# Nanobody design against a bacterial polyhydroxyalkanoic acid system protein

The target is a bacterial polyhydroxyalkanoic acid system protein, possibly a single domain of it.

Target sequence: MEKIIERKLEAGSSIKLQEKLDSRMNELKKKFGGEEMSYYWGQEKKKLMIKSRYFTGEIHLTPKSLQMWIDIPFLFRPFKGKVVTELTNEINSIVNNGENYENTQQAV

Starting nanobody: QVQLVESGGGLVQAGGSLRLSCAASGRTLSDAVVGWFRQAPGKEREFVAAIAWSDGSTYYADSVKGRFTISRDNAKNTVYLQMNSLKPEDTAVYYCAAFIFVSSGNLFIIYEYWGQGTQVTVSS

Backbone model:
Amino acid sequence: MEKIIERKLEAGSSIKLQEKLDSRMNELKKKFGGEEMSYYWGQEKKKLMIKSRYFTGEIHLTPKSLQMWIDIPFLFRPFKGKVVTELTNEINSIVNNGENYENTQQAV
Amino acid sequence: QVQLVESGGGLVQAGGSLRLSCAASGRTLSDAVVGWFRQAPGKEREFVAAIAWSDGSTYYADSVKGRFTISRDNAKNTVYLQMNSLKPEDTAVYYCAAFIFVSSGNLFIIYEYWGQGTQVTVSS
Repeated sequence: MEKIIERKLEAGSSIKLQEKLDSRMNELKKKFGGEEMSYYWGQEKKKLMIKSRYFTGEIHLTPKSLQMWIDIPFLFRPFKGKVVTELTNEINSIVNNGENYENTQQAV
Repeated sequence: QVQLVESGGGLVQAGGSLRLSCAASGRTLSDAVVGWFRQAPGKEREFVAAIAWSDGSTYYADSVKGRFTISRDNAKNTVYLQMNSLKPEDTAVYYCAAFIFVSSGNLFIIYEYWGQGTQVTVSS
């Protein structure tokens, strides 16, 4: 497996990230109906295991960091750049607190 | 939708050459990755070669590097696999496949399209 992103976290934010990750994974499964994606948490929700046709992944959570590690099946290695880009965008959106990012650009 | 039609398969003696073609229709391939896969009797389907339509980058399985060349013709929406120095172990059904990444908002989807396959048989 190869690490594709590492993000530092503020104290206490990892528990909220666990909930956001659960919500995002469930949303993706609902929206893609026909796409085979499965995920499960390891003990104490420290690792999120993800299996897809295009990659196998692990999200490692500590109180101070989030890391994502992936392995691209040989069949889909030509797509590695696109897969990494899409996963990085998803993780950055979740960690950057999309509400804050989306609202900061516009005065209300 | 994308439709893929393979051609160019057949019988060839070891050491010979064949050129496979995969003609795509229905939509442009501007953001596609198009490739060749093969399946020998009693074996799992394996990757052979692929080309990214946007920049022409190519990828090869180790077993075919130096012998096979993938290329494309943008005007004809066609991908070619030039197979040289063929060996009996290259005998398989060869499939063309196209993969299209679509991203929308927070989501991505990979659409897959497969041809029906063309038989390549290499005799000693």

The target's site spans Lys29 to Gly34, a loop carrying Arg53, Tyr54 and Phe55, and helical residues from Phe74 to Glu90. All structures and outcomes here are computed, and none is measured.

Numbering is sequential along each chain, with no antibody scheme. Mutations are always in the nanobody, and each mutant is built on and compared with the template, the best design so far.

Mutant 1. The modeled complex suggests that Ala50Phe/Phe99Tyr/Ser103Val tightens binding. In CDR2, Phe50 reaches target Leu75, whereas alanine met Pro78. In CDR3, Tyr99 adds target Leu75 to Phe76 and Phe79, while Val103 makes no stable contact. Fuller coverage of this hydrophobic patch may explain the gain. This becomes the template.

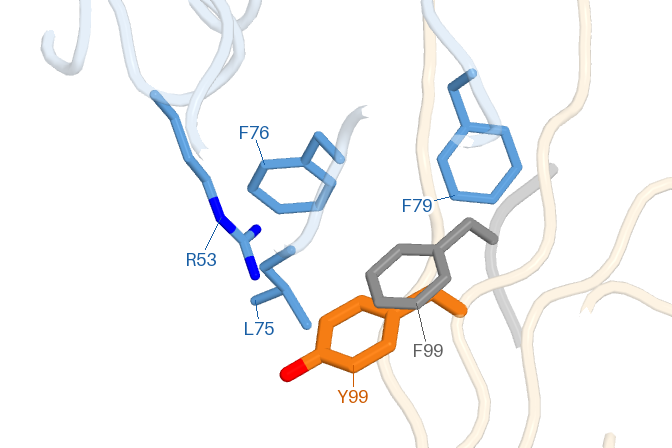
Phe99Tyr near target Leu75, Phe76 and Phe79, with the old side chain gray, the new one orange and target residues blue. The close-ups each come from a single predicted structure, whose polar contacts are dashed; a bond that most other predictions lack is treated as absent in the text.

Mutant 2. According to the prediction, Phe108Trp/Glu112Leu makes the nanobody much worse at holding the target. No reliable bound arrangement emerges. In the template's CDR3, Phe108 nestles among target residues including Phe32, Tyr54 and Val83, and Glu112 pairs with target Arg53. Tryptophan may be too bulky, and leucine cannot form that salt bridge.

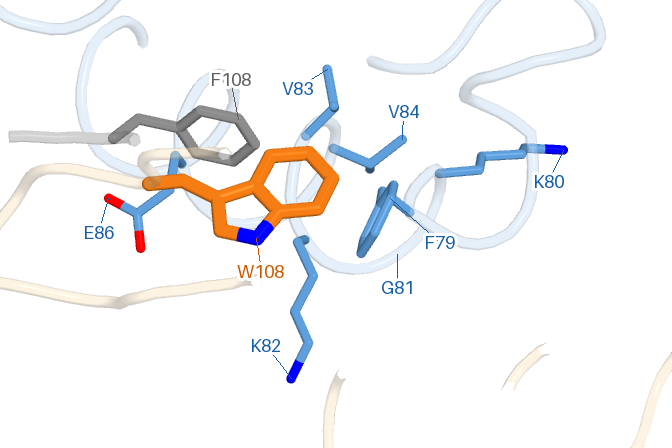
Phe108Trp, overlaid on the template's pose, near target Lys82, Val83 and Glu86.

Mutant 3. In silico, Phe50Arg/Tyr99Arg/Leu107Phe should lower affinity sharply. The model cannot place the nanobody with confidence. Both arginines replace rings lying against target Leu75, where burying charge is probably costly. Leu107, in CDR3, only grazed target Lys30 and Lys31.

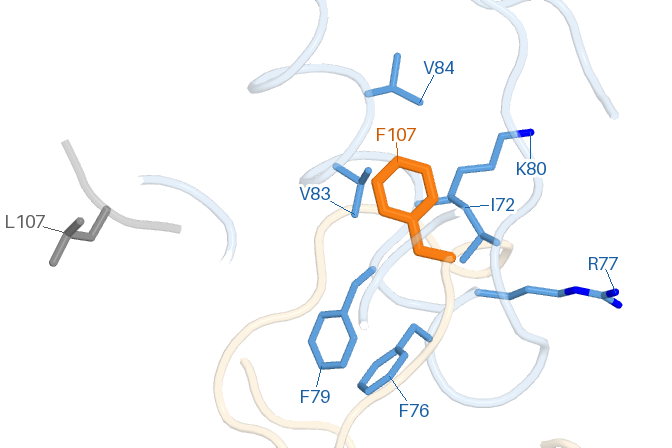
Leu107Phe, overlaid on the template's pose, with target Phe76, Phe79 and Val83.

Mutant 4. Modeling suggests that Tyr59His/Phe108Ile/Glu112Tyr greatly loosens binding. The docking is uncertain. The mutations replace the CDR2 tyrosine against target Pro78, the well-enclosed ring at 108 and the acid facing target Arg53, and their effects cannot be separated.

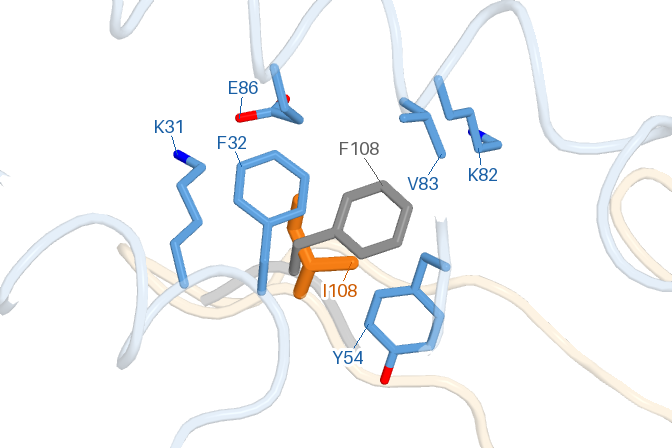
Phe108Ile with target Phe32, Tyr54 and Val83.

Mutant 5. Leu107Gly is predicted to make the nanobody better at holding the target. Like leucine, glycine only brushes the surface, but Phe101 now packs against target Val83 and Asn106 against target Lys31, while Phe108 sheds its packing with target Lys31 and Lys82. Glycine's flexibility may let CDR3 settle more comfortably. This becomes the template.

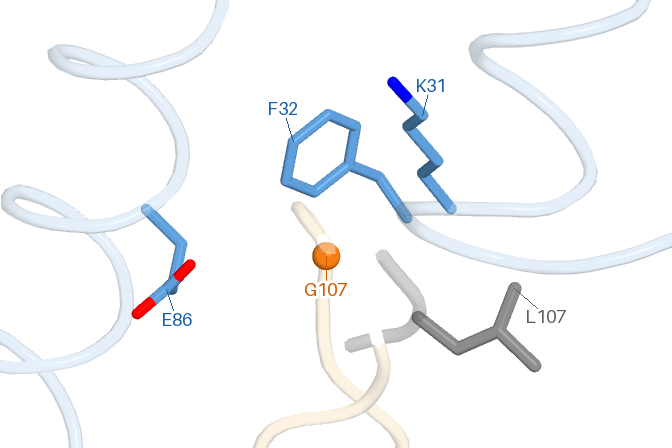
Leu107Gly, with the old nanobody overlaid on the new pose, near target Lys31, Phe32 and Glu86.

Mutant 6. In silico, Ala52Leu/Phe101Trp/Gly107Glu should reduce affinity substantially. No dependable complex results. Ala52 in CDR2 sat against target Pro78, and Phe101 in CDR3 against target Phe79, Lys82 and Val83, so larger residues may crowd both spots. Glu107 could also repel target Glu86.

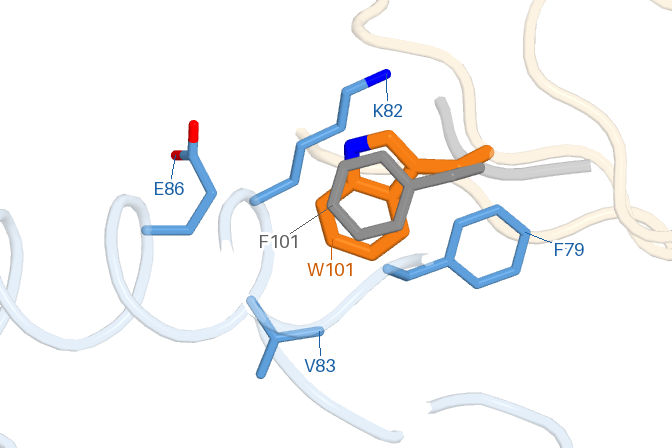
Phe101Trp, overlaid on the template's pose, near target Phe79, Lys82 and Val83.

Mutant 7. The model suggests that Tyr99His/Phe108Arg/Ile110His weakens binding greatly. The nanobody's placement is unresolved. All three original residues lay against aromatic target side chains, Ile110 of CDR3 against Tyr54, Phe76 and Phe79. More polar replacements probably suit this surface poorly.

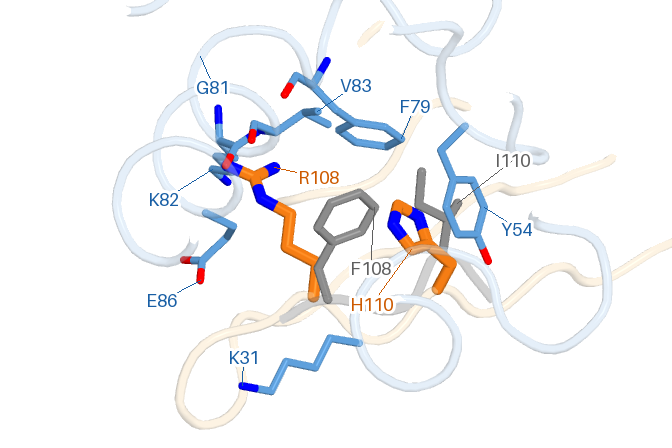
Phe108Arg/Ile110His, overlaid on the template's pose, near target Tyr54, Phe79 and Val83.

Mutant 8. According to the prediction, Asp31Trp/Tyr99Val/Phe101Leu leaves the nanobody with a far poorer hold. No trustworthy arrangement is found. CDR1 gives up the acid that pairs with target Lys82, and the smaller residues at 99 and 101 may underfill the space around target Phe79.

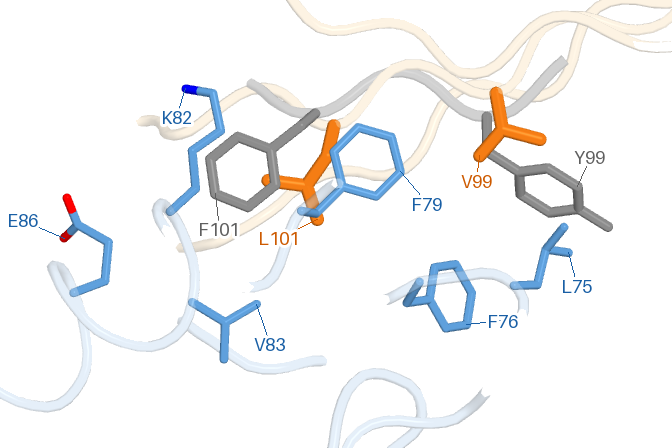
Tyr99Val/Phe101Leu with target Leu75, Phe76, Phe79 and Val83.

Mutant 9. In silico, Tyr99Asn should lower affinity. Asparagine keeps contact with target Phe79 but loses Leu75 and Phe76. Framework Phe47 picks up target Leu75, apparently without compensating. This single mutation argues for a large ring at 99.

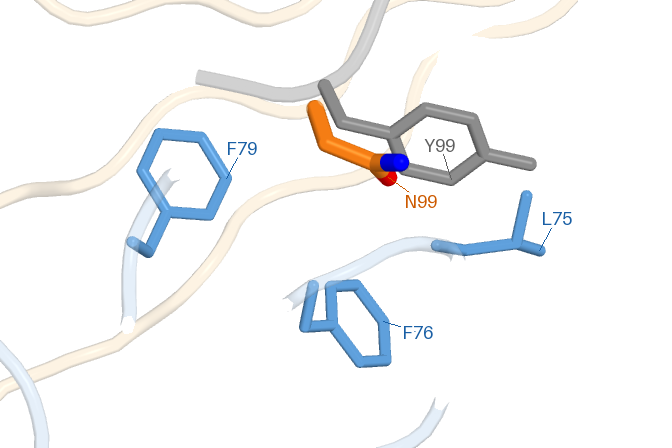
Tyr99Asn with target Leu75, Phe76 and Phe79.

Mutant 10. The modeled complex suggests that Tyr99Phe/Val103Ser, which restores two starting residues, tightens binding. Phe99 keeps target Leu75 and Phe76 but lets go of Phe79. Ser103 hydrogen-bonds to target Glu86, where valine only packed, and the Gly107 backbone bonds to it too. Satisfying this acid may help, as may framework Phe37 reaching target Leu75. This becomes the template.

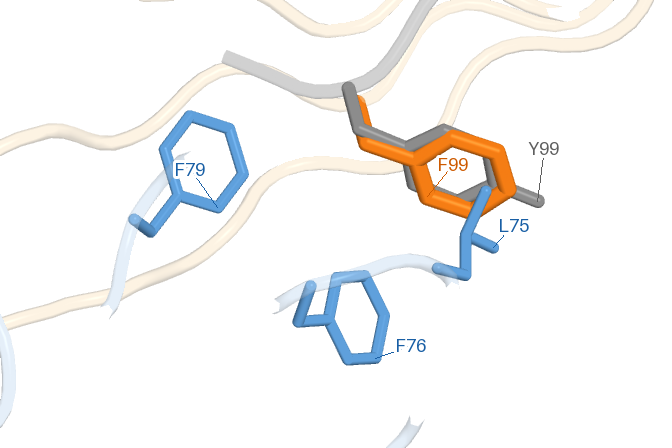
Tyr99Phe with target Leu75, Phe76 and Phe79.

Mutant 11. Phe99Tyr/Gly105Gln/Gly107Ala is predicted to worsen the nanobody's hold. Tyr99 regains target Phe79, but Gln105 finds no lasting partner, and the hydrogen bonds from 103 and 107 to target Glu86 disappear. Replacing the glycines may restrict the CDR3 turn.

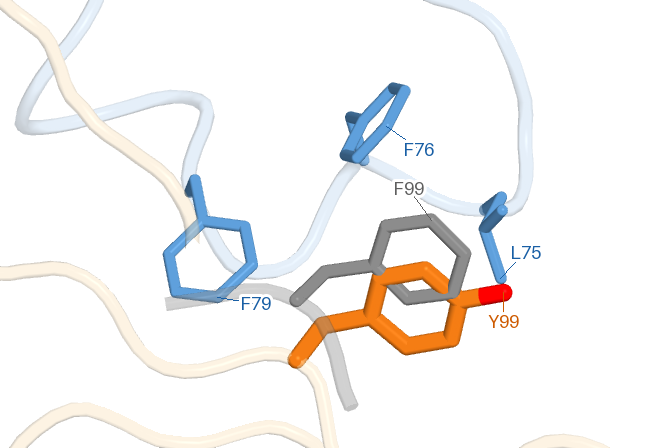
Phe99Tyr with target Leu75, Phe76 and Phe79.

Mutant 12. In silico, Phe50Gly/Tyr59Leu/Asn106Trp should cut affinity sharply. Trp106 trades target Lys31 for a patch including Met25, Leu28 and Ile94, plus a hydrogen bond to Glu90. Leu59 keeps target Phe74 and adds Pro78. However, position 50 loses target Phe74, Leu75 and Pro78, and Phe108 loses target Phe32 and its backbone bond to Lys31. These losses seem to outweigh the new contacts.

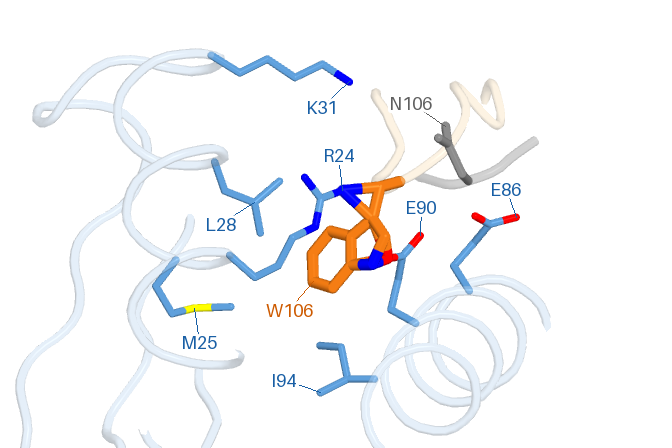
Asn106Trp with target Met25, Leu28, Glu90 and Ile94.

Mutant 13. Modeling suggests that Phe101Asp loosens binding considerably. The ring rested on target Phe79 and Lys82, whereas aspartate hardly reaches the lysine despite its opposite charge. Phe50 and Ser103 also lose contacts. Nonpolar packing appears more valuable here than a possible ion pair.

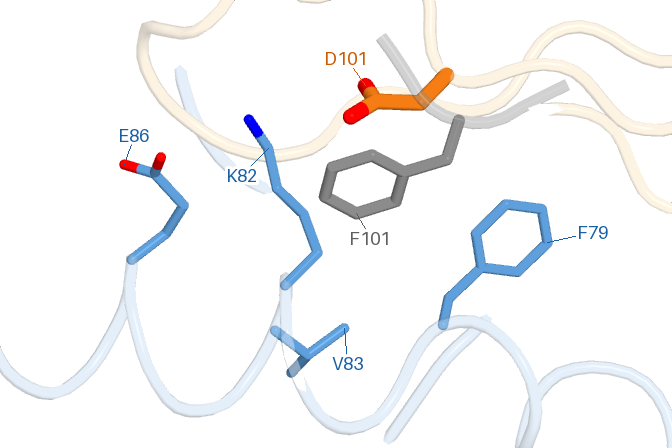
Phe101Asp with target Phe79, Lys82 and Val83.

Mutant 14. According to the prediction, Phe101Gly/Gly107Leu makes the nanobody much worse at holding the target. Gly101 gains a backbone hydrogen bond to target Lys82 but leaves Phe79. Leu107 leans on target Lys31 instead of bonding to Glu86. Both changes probably contribute, judging from mutants 5 and 13.

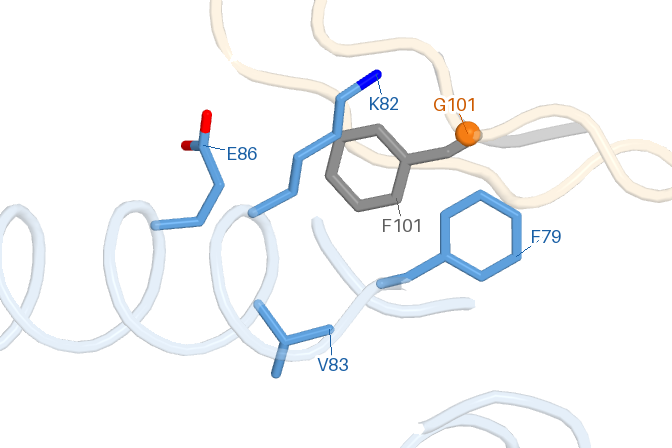
Phe101Gly with target Phe79, Lys82 and Val83.

Mutant 15. In silico, Ala32His/Phe50Leu/Ile110Trp should lower affinity greatly. The model settles on no convincing complex. Ala32, in CDR1, only skimmed target Phe79. Leucine may cover less than the ring at 50, and tryptophan may overfill the space between target Tyr54, Phe76 and Phe79.

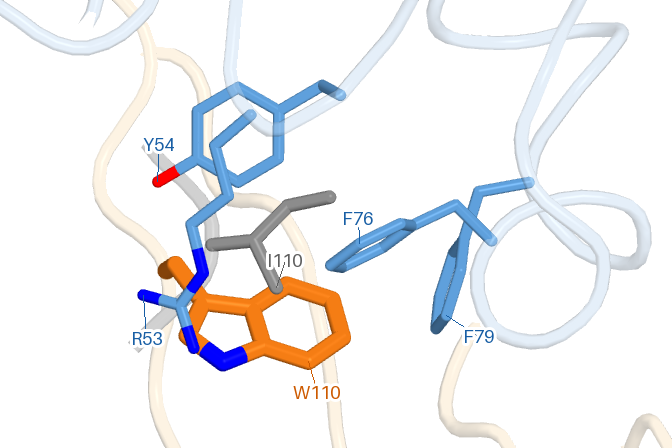
Ile110Trp with target Tyr54, Phe76 and Phe79.

Mutant 16. The modeled complex suggests that Asp31Glu/Phe99Tyr/Gly105Ser loosens binding. Glu31 preserves the salt bridge to target Lys82 and Tyr99 adds target Phe79, but Ser105 makes no persistent contact and the hydrogen bonds to target Glu86 vanish. As in mutant 11, positions 99 and 105 change together, so either could be responsible.

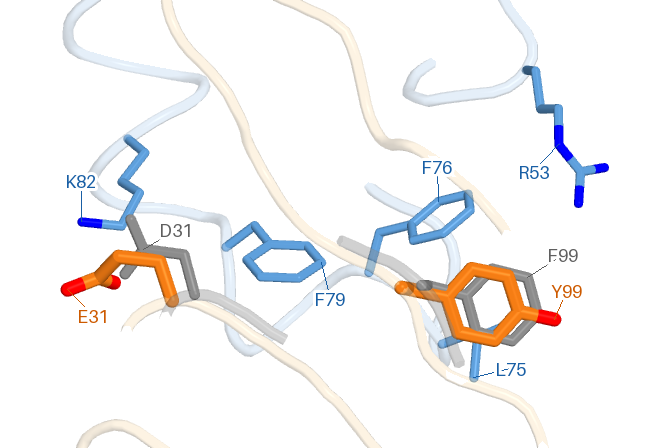
Phe99Tyr/Asp31Glu with target Leu75, Phe76, Phe79 and Lys82.

Mutant 17. Tyr59Asn/Asn106Gly/Ile109Arg is predicted to improve the nanobody's hold. Asn59 still meets target Phe74, while Gly106 only grazes target Lys31, where asparagine packed. Ile109 in CDR3 had no regular partner, but arginine hydrogen-bonds to the backbone of target Lys30 and lies against Tyr54. That may explain the gain, which comes despite Gly107 losing its bond to target Glu86. This becomes the template.

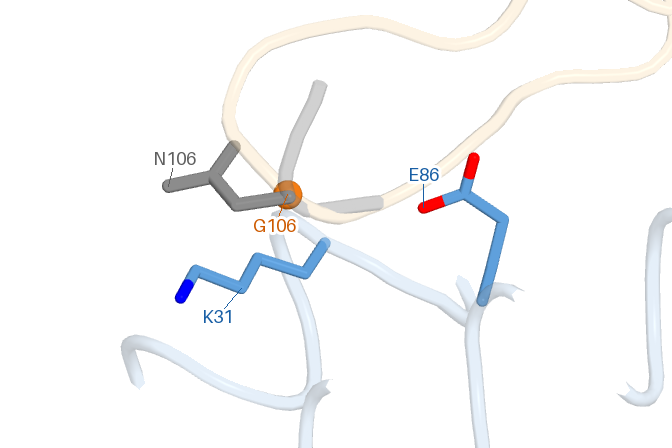
Asn106Gly with target Lys31 and Glu86.

## Final design

Mutant 17 is the best design overall. It differs from the start by Ala50Phe/Tyr59Asn/Asn106Gly/Leu107Gly/Ile109Arg and is predicted to bind far more strongly, with a confidently modeled interface.

Final sequence: QVQLVESGGGLVQAGGSLRLSCAASGRTLSDAVVGWFRQAPGKEREFVAFIAWSDGSTNYADSVKGRFTISRDNAKNTVYLQMNSLKPEDTAVYYCAAFIFVSSGGGFRIYEYWGQGTQVTVSS

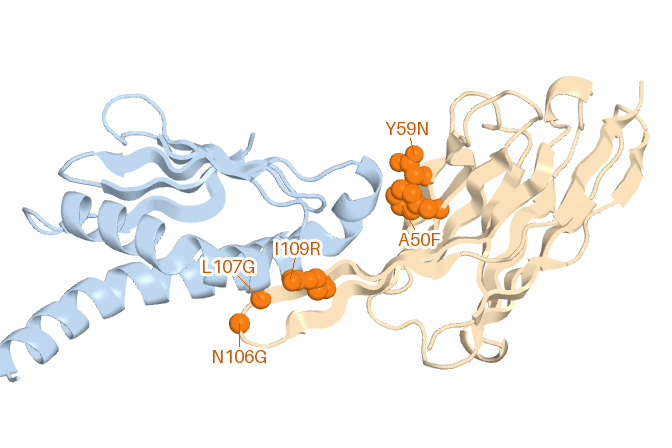
The final complex, with the target pale blue, the nanobody pale orange and side chains that differ from the start as orange spheres.

## What the target wants

The predictions favor aromatic coverage of the target's Phe74 to Phe79 patch, supplied by nanobody Phe37, Phe47, Phe50, Phe99 and Phe101. Single mutations support the rings at 99 and 101 most directly. Phe108, against target Phe32, Tyr54 and Val83, and Ile110, against target Tyr54, Phe76 and Phe79, complete the core. Both also make backbone hydrogen bonds, and they were only ever replaced alongside other residues.

Around this core, the models favor nanobody Asp31 facing target Lys82, Glu112 facing target Arg53, and Arg109 reaching the target Lys30 backbone. Glycine suits 107, and the best design also has it at 105 and 106.

The predictions disfavor small, polar or charged replacements for the core rings, extra bulk at 101, 108 or 110, and new peripheral contacts gained at the core's expense.